# Side-chain choices in a minibinder for a PepSY-like protein

The target, a beta-lactamase-inhibitor-like PepSY-like domain-containing protein from Chitinophaga, offers a surface where nonpolar side chains lie among acidic groups and exposed backbone. A binder must cover the former without leaving the latter short of partners. Our 90-residue minibinder meets this surface with two helices and a C-terminal tail.

Target sequence: MKTLFLSAAALFMVVMTSEANSFDKVVSNLSKTQFSQDFSHVQHAVWSHPGNFDEVIFQRQGHTMTAYYDAGSELVGTTSSKKFTDLPLKAQSKIRKEYQDYNVVSVIRYDDNENNGTDMQLFGVTADAPDSYFVELSKGAKKEVLQVSDEGNVSFFQALK

Starting binder: SEMVEKLKNEYGALMEKQDSLNEQQEEVIAKLQKVLEQQPPDSPEAQKTAAELMKIAAELIETKEKIQETLVELSAELEKERKRLGIQVQ

The two are predicted to dock like this:
Amino acid sequence: MKTLFLSAAALFMVVMTSEANSFDKVVSNLSKTQFSQDFSHVQHAVWSHPGNFDEVIFQRQGHTMTAYYDAGSELVGTTSSKKFTDLPLKAQSKIRKEYQDYNVVSVIRYDDNENNGTDMQLFGVTADAPDSYFVELSKGAKKEVLQVSDEGNVSFFQALK
Amino acid sequence: SEMVEKLKNEYGALMEKQDSLNEQQEEVIAKLQKVLEQQPPDSPEAQKTAAELMKIAAELIETKEKIQETLVELSAELEKERKRLGIQVQ
Repeated sequence: MKTLFLSAAALFMVVMTSEANSFDKVVSNLSKTQFSQDFSHVQHAVWSHPGNFDEVIFQRQGHTMTAYYDAGSELVGTTSSKKFTDLPLKAQSKIRKEYQDYNVVSVIRYDDNENNGTDMQLFGVTADAPDSYFVELSKGAKKEVLQVSDEGNVSFFQALK
Repeated sequence: SEMVEKLKNEYGALMEKQDSLNEQQEEVIAKLQKVLEQQPPDSPEAQKTAAELMKIAAELIETKEKIQETLVELSAELEKERKRLGIQVQ
């Protein structure tokens, strides 16, 4: 009878361990469904619900990305962390020349979903421009953000405090 | 950020471990069912297979705990990164 009790306990523990992780319980099931339609070959998705939108960080083809879903569960766009060397060569040259005393803090690629009119803010400012890179630069206490197009055009985006 | 990437990679490794353990669990459950069709539950083979299943269950519990710990850290780092990047959706 001890053996039967241990076997039943093992099966009971197996059932108890099969529960899904509950971290994303406040995230809309519609956003999760829409995500599966919007992206293929996704690995290790982690959902959260900051403020009034759904956010998912995931990996695709070895790259970490974040997708944002509005209150209607429609894709707003994606961000991904990039390296300075990922920028078009024209932009790399221009930034090195014009900002040579600055350090590159981060490079963010934003891809907008043009079929969704919901706006997203980056660096506290509405990102209503087409798909582009945002380069955060610092020189001591000065922090600036540049916007870089796919063609390598560099423009000022925002000064940070 | 580097910390977000590190935590995402740790989460990925833990999720793959969980998937492997889930596959092992299914395999050992099927094995136990076959053993119990032919042998009493107190047989040496049934007891060994049940012990194997309990070991896998313990590893799954530990792995799920590590996943939850990693998710808490990742959530905190994502919140910091979101605030630093001024990310909002209207």

All structures and effects described here come from computed predictions, not measurements. Each mutant is made from, and compared with, the best design so far, called the incumbent.

## 1. R82E

The replacement modeled is R82E, and it appears to impair binding severely. In the incumbent, R82 of helix 2 rests against target P50 and forms a salt bridge with target E55. The mutant cannot be placed reliably on the target, plausibly because an attractive charge pair has become a repulsive one. R82 stays.

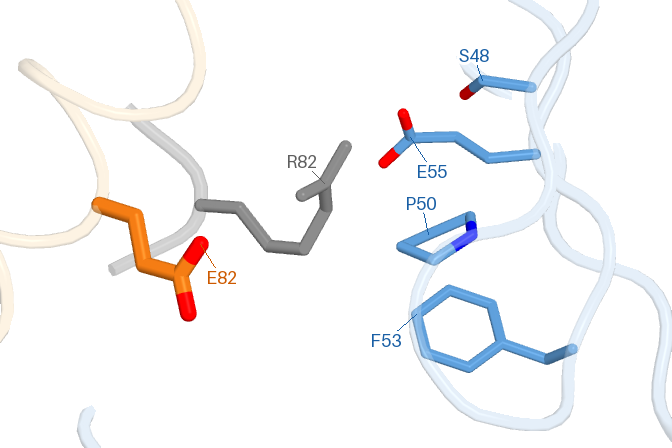
R82E is overlaid on the incumbent's pose, with the old side chain gray, the new one orange, and target S48, P50, F53 and E55 blue. The close-ups each come from a single predicted structure, whose polar contacts are dashed; some don't hold up in repeat predictions, and the text doesn't count them.

## 2. R82H and I87V

In this mutant, R82H and I87V are predicted to render the binder far less sticky toward the target. The incumbent's tail nestles I87 against target Y68, M120 and L122, while the mutant has no dependable bound arrangement. Histidine is shorter than arginine and mostly neutral, and valine offers less nonpolar surface than isoleucine, so either could be responsible. Neither is kept.

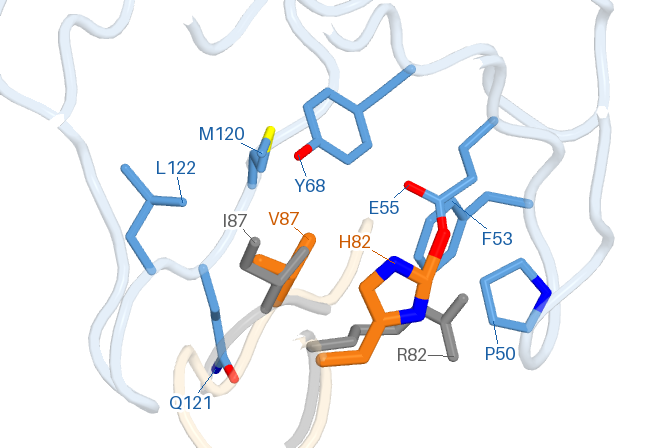
R82H and I87V are shown with target P50, E55, Y68, M120 and L122.

## 3. Y11L and V89I

Here Y11L and V89I are examined. Predicted binding is greatly diminished, and both are discarded. Beforehand, Y11 of helix 1 lies against target H44 and V46, and V89 of the tail against target F53 and D70. Afterward, the binder's placement is uncertain. Losing an aromatic ring or crowding the tail might explain this, but the effects cannot be separated.

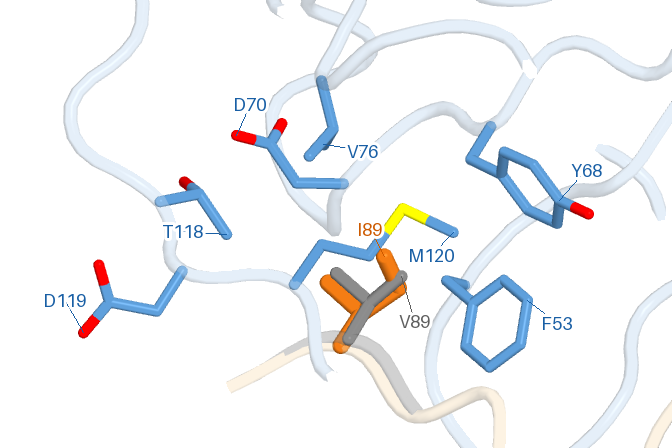
V89I is shown with target residues including F53, Y68 and D70.

## 4. S75H

Within the binder, S75H increases predicted affinity for the target. S75 of helix 2 touches target F23, whereas histidine only grazes target V46, W47 and S48. Meanwhile, binder Q25 loses its contacts with target V14 and T17, and binder I61 also leaves T17. These contacts do not readily explain the gain. The mutant becomes the incumbent.

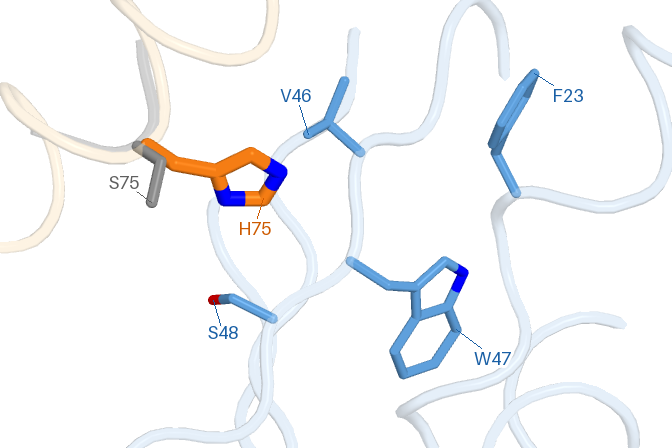
S75H is shown with target F23, V46, W47 and S48.

## 5. Q88L

Modeled next is Q88L, which appears to leave binding essentially unaffected. This tail position keeps its backbone hydrogen bond with target Q121, as expected of a bond that uses no side-chain atoms. Leucine adds packing against Q121, but binder E5 and Q90 lose packing against target T64 and D119, respectively. The incumbent stands.

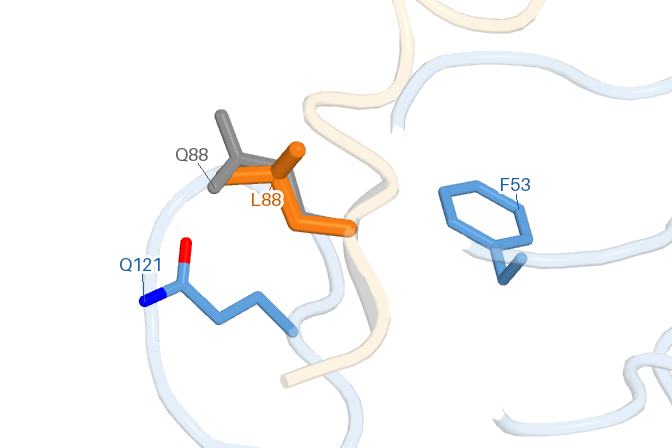
Q88L is shown beside target F53 and Q121.

## 6. R84K

In the prediction, R84K renders the binder less sticky toward the target. R84, near the end of helix 2, forms a salt bridge with target E136, which lysine scarcely reaches. Elsewhere, binder L53 gains contact with target L11, and binder K8 loses contact with target Q59. Positive charge alone seems insufficient; arginine's length and broad guanidinium group probably matter. R84 is retained.

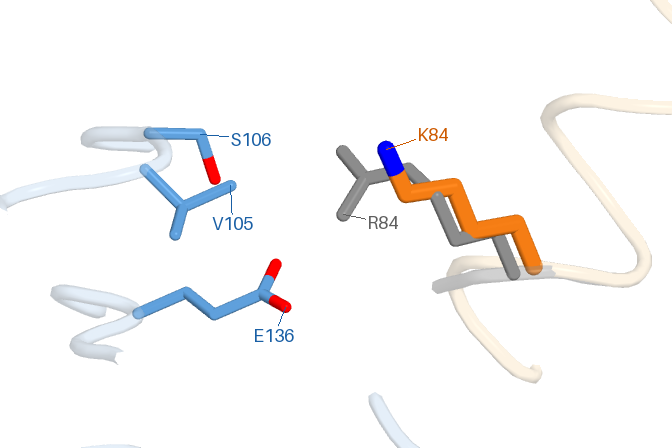
R84K is shown with target V105, S106 and E136.

## 7. L85I

Here L85I is examined, and computed binding is little changed. At the end of helix 2, either isomer lies against target I108 and F123 and shares a backbone hydrogen bond with F123. Neighboring binder G86 loses its backbone bond to target G124, apparently at little cost. The incumbent keeps leucine.

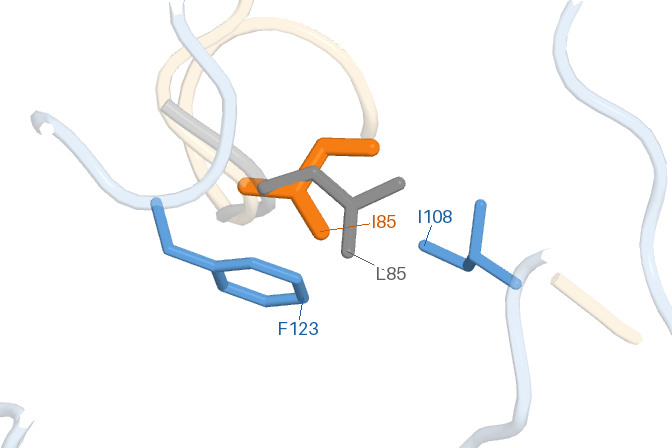
L85I is shown beside target I108 and F123.

## 8. R84L

The R84L replacement decreases the binder's predicted affinity and is not kept. Leucine cannot form the salt bridge with target E136 and finds no lasting contact of its own. Binder M15 also loses its packing against target H44. Together with R84K, this suggests that the position needs both charge and reach.

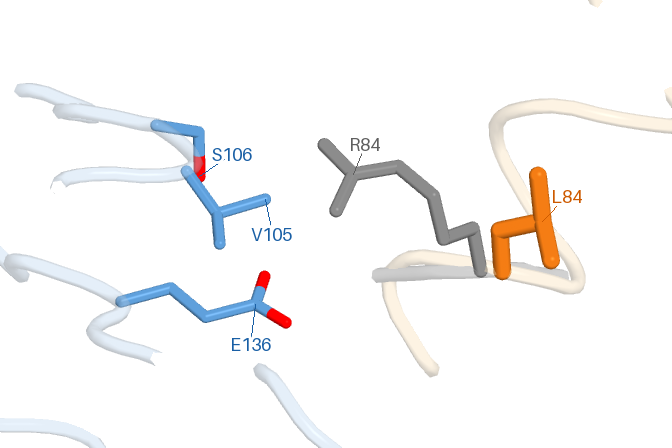
R84L is shown with target V105, S106 and E136.

## 9. M15K

What is modeled in this case is M15K, and it appears to leave binding about the same. On helix 1, lysine lies against target H44 as methionine does, perhaps because both have long, flexible chains. Binder K64 gains a hydrogen bond to the backbone of target V15, without evident benefit. The incumbent is unchanged.

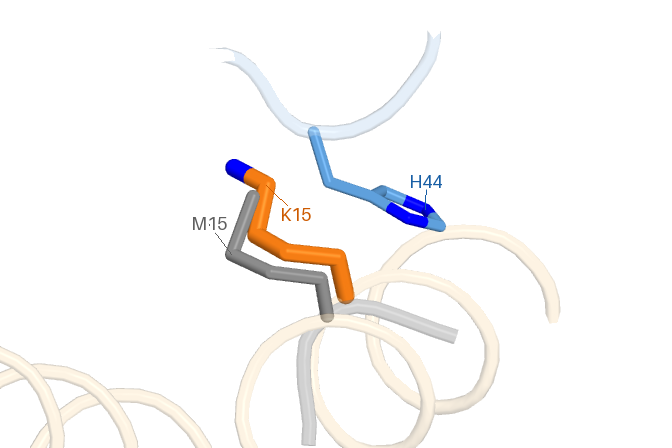
M15K is shown beside target H44.

## 10. Q88K

In this mutant, Q88K is expected to make the binder neither more nor less sticky. Like leucine, lysine preserves the backbone hydrogen bond with target Q121 and adds packing against it. Polar, nonpolar and charged side chains thus perform similarly, suggesting that the main chain does the work here. Q88 remains.

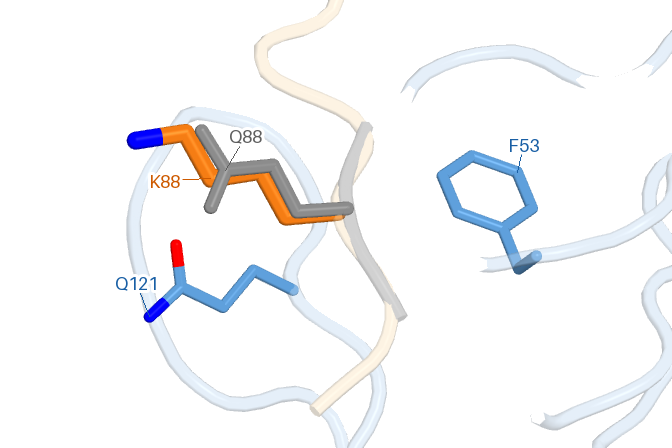
Q88K is shown beside target F53 and Q121.

## 11. A57L

Here A57L is examined. Predicted binding is essentially unaffected. A57 of helix 2 touches target F12 and M13, whereas the larger leucine makes no persistent target contact. Binder E5 also loses packing against target T64. These contacts may therefore contribute little, and the incumbent stands.

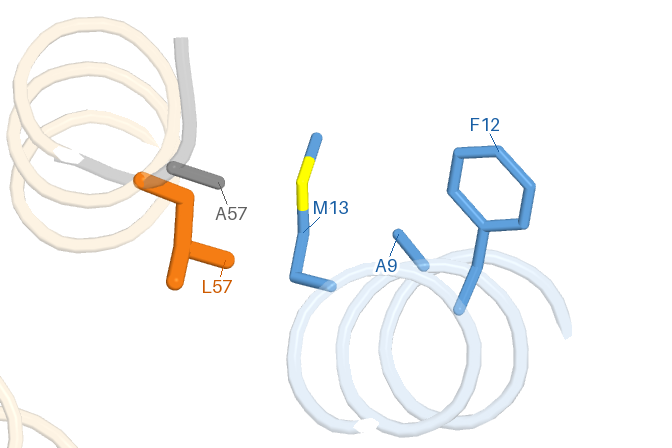
A57L is shown with target A9, F12 and M13.

## 12. M15E

Within the binder, M15E does not appreciably alter predicted affinity. Glutamate exchanges methionine's packing against target H44 for a hydrogen bond to the same residue. The trade appears roughly even, perhaps because a carboxylate must give up water to make such a bond. The replacement is not carried forward.

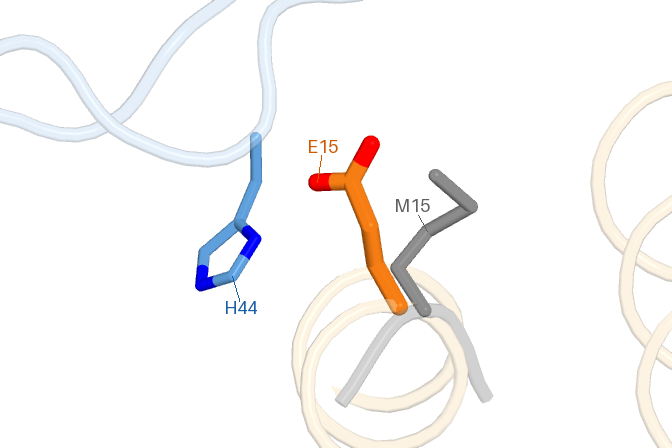
M15E is shown beside target H44.

## 13. Q90Y

The modeled replacement is Q90Y, and it appears to leave binding much as it was. At the tail's tip, both residues pack against target D119 and share a backbone hydrogen bond with it. Tyrosine adds packing and a hydrogen bond with target Q121, illustrating that extra contacts need not improve a prediction. Q90 stays.

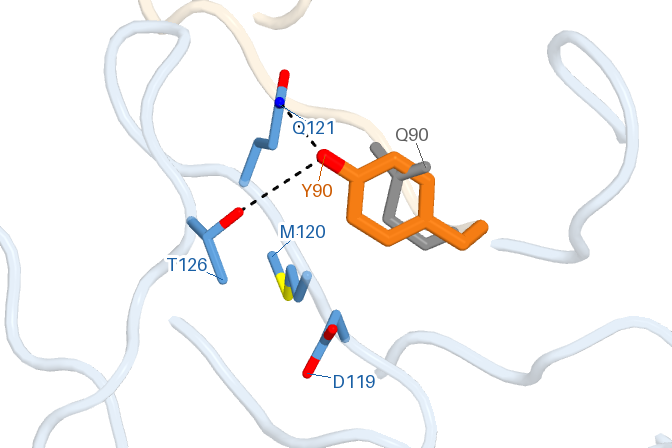
Q90Y is shown with target D119, M120, Q121 and T126.

## 14. M15D and E16D

Together, M15D and E16D are predicted to render the binder stickier toward the target. Both original helix 1 residues rest against target H44. D15 maintains that packing, D16 forms a hydrogen bond to H44, and the backbone of binder G12 gains another. The shorter side chains may let the histidine settle against the helix, although neither replacement can be credited alone. Both enter the incumbent.

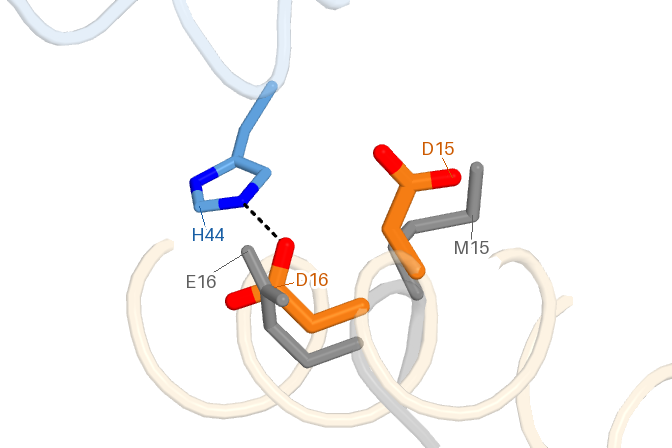
M15D and E16D are shown beside target H44.

## 15. K8H

Here K8H is examined, and predicted binding is enhanced. Like lysine, histidine on helix 1 hydrogen-bonds to the backbone of target H44 and lies against target I57, F58 and Q59. Packing against H44 disappears, as does the hydrogen bond from binder E5 to target T64. A compact ring may suit this strand surface better than a flexible cation, but the contacts alone do not explain the gain. K8H is kept.

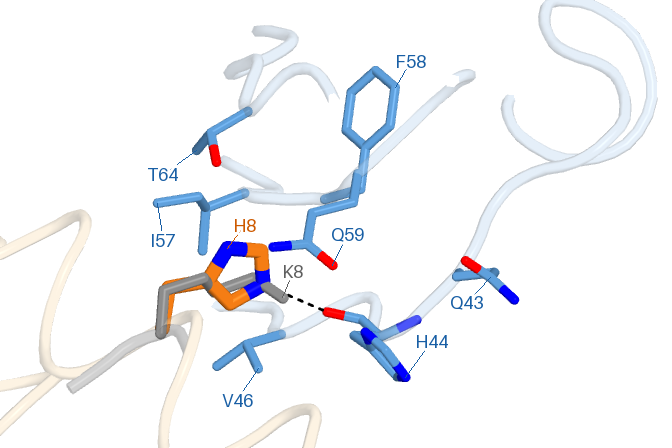
K8H is shown with target residues including H44, I57, F58, Q59 and T64.

## The resulting design

The best design overall carries K8H, M15D, E16D and S75H. It is predicted to bind far better than the starting binder, and its interface is modeled with confidence. In this complex, binder H75 packs against target F23 and hydrogen-bonds to the backbone of target W47.

Final binder: SEMVEKLHNEYGALDDKQDSLNEQQEEVIAKLQKVLEQQPPDSPEAQKTAAELMKIAAELIETKEKIQETLVELHAELEKERKRLGIQVQ

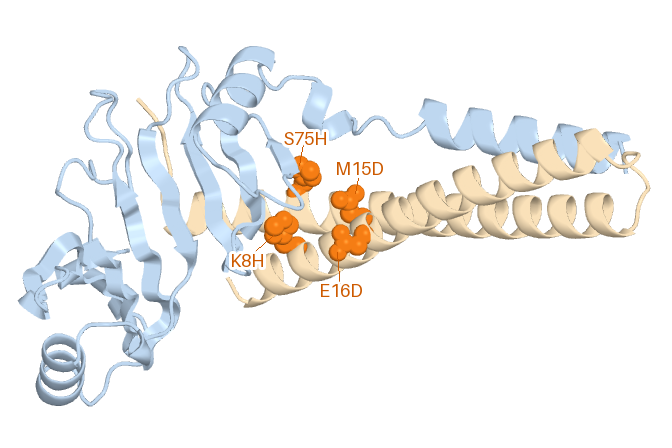
The final complex is shown with the target pale blue, the binder pale orange, and side chains that differ from the start as orange spheres.

## What this target wants

On binder helix 1, the predictions favor histidine at 8 and the aspartate pair at 15 and 16, arranged with Y11 and G12 around target H44. On helix 2, they favor histidine at 75 and arginines at 82 and 84, the latter two facing target E55 and E136. Either leucine or isoleucine serves at 85. The favored tail bonds backbone to backbone with the target while presenting nonpolar I87 and V89. Binder positions 57, 88 and 90 tolerate the replacements tried, without benefit.

The predictions argue against an acid at binder position 82 and against shortening or neutralizing R84. They also disfavor R82H with I87V, and Y11L with V89I, though each of those warnings applies to the pair as a whole.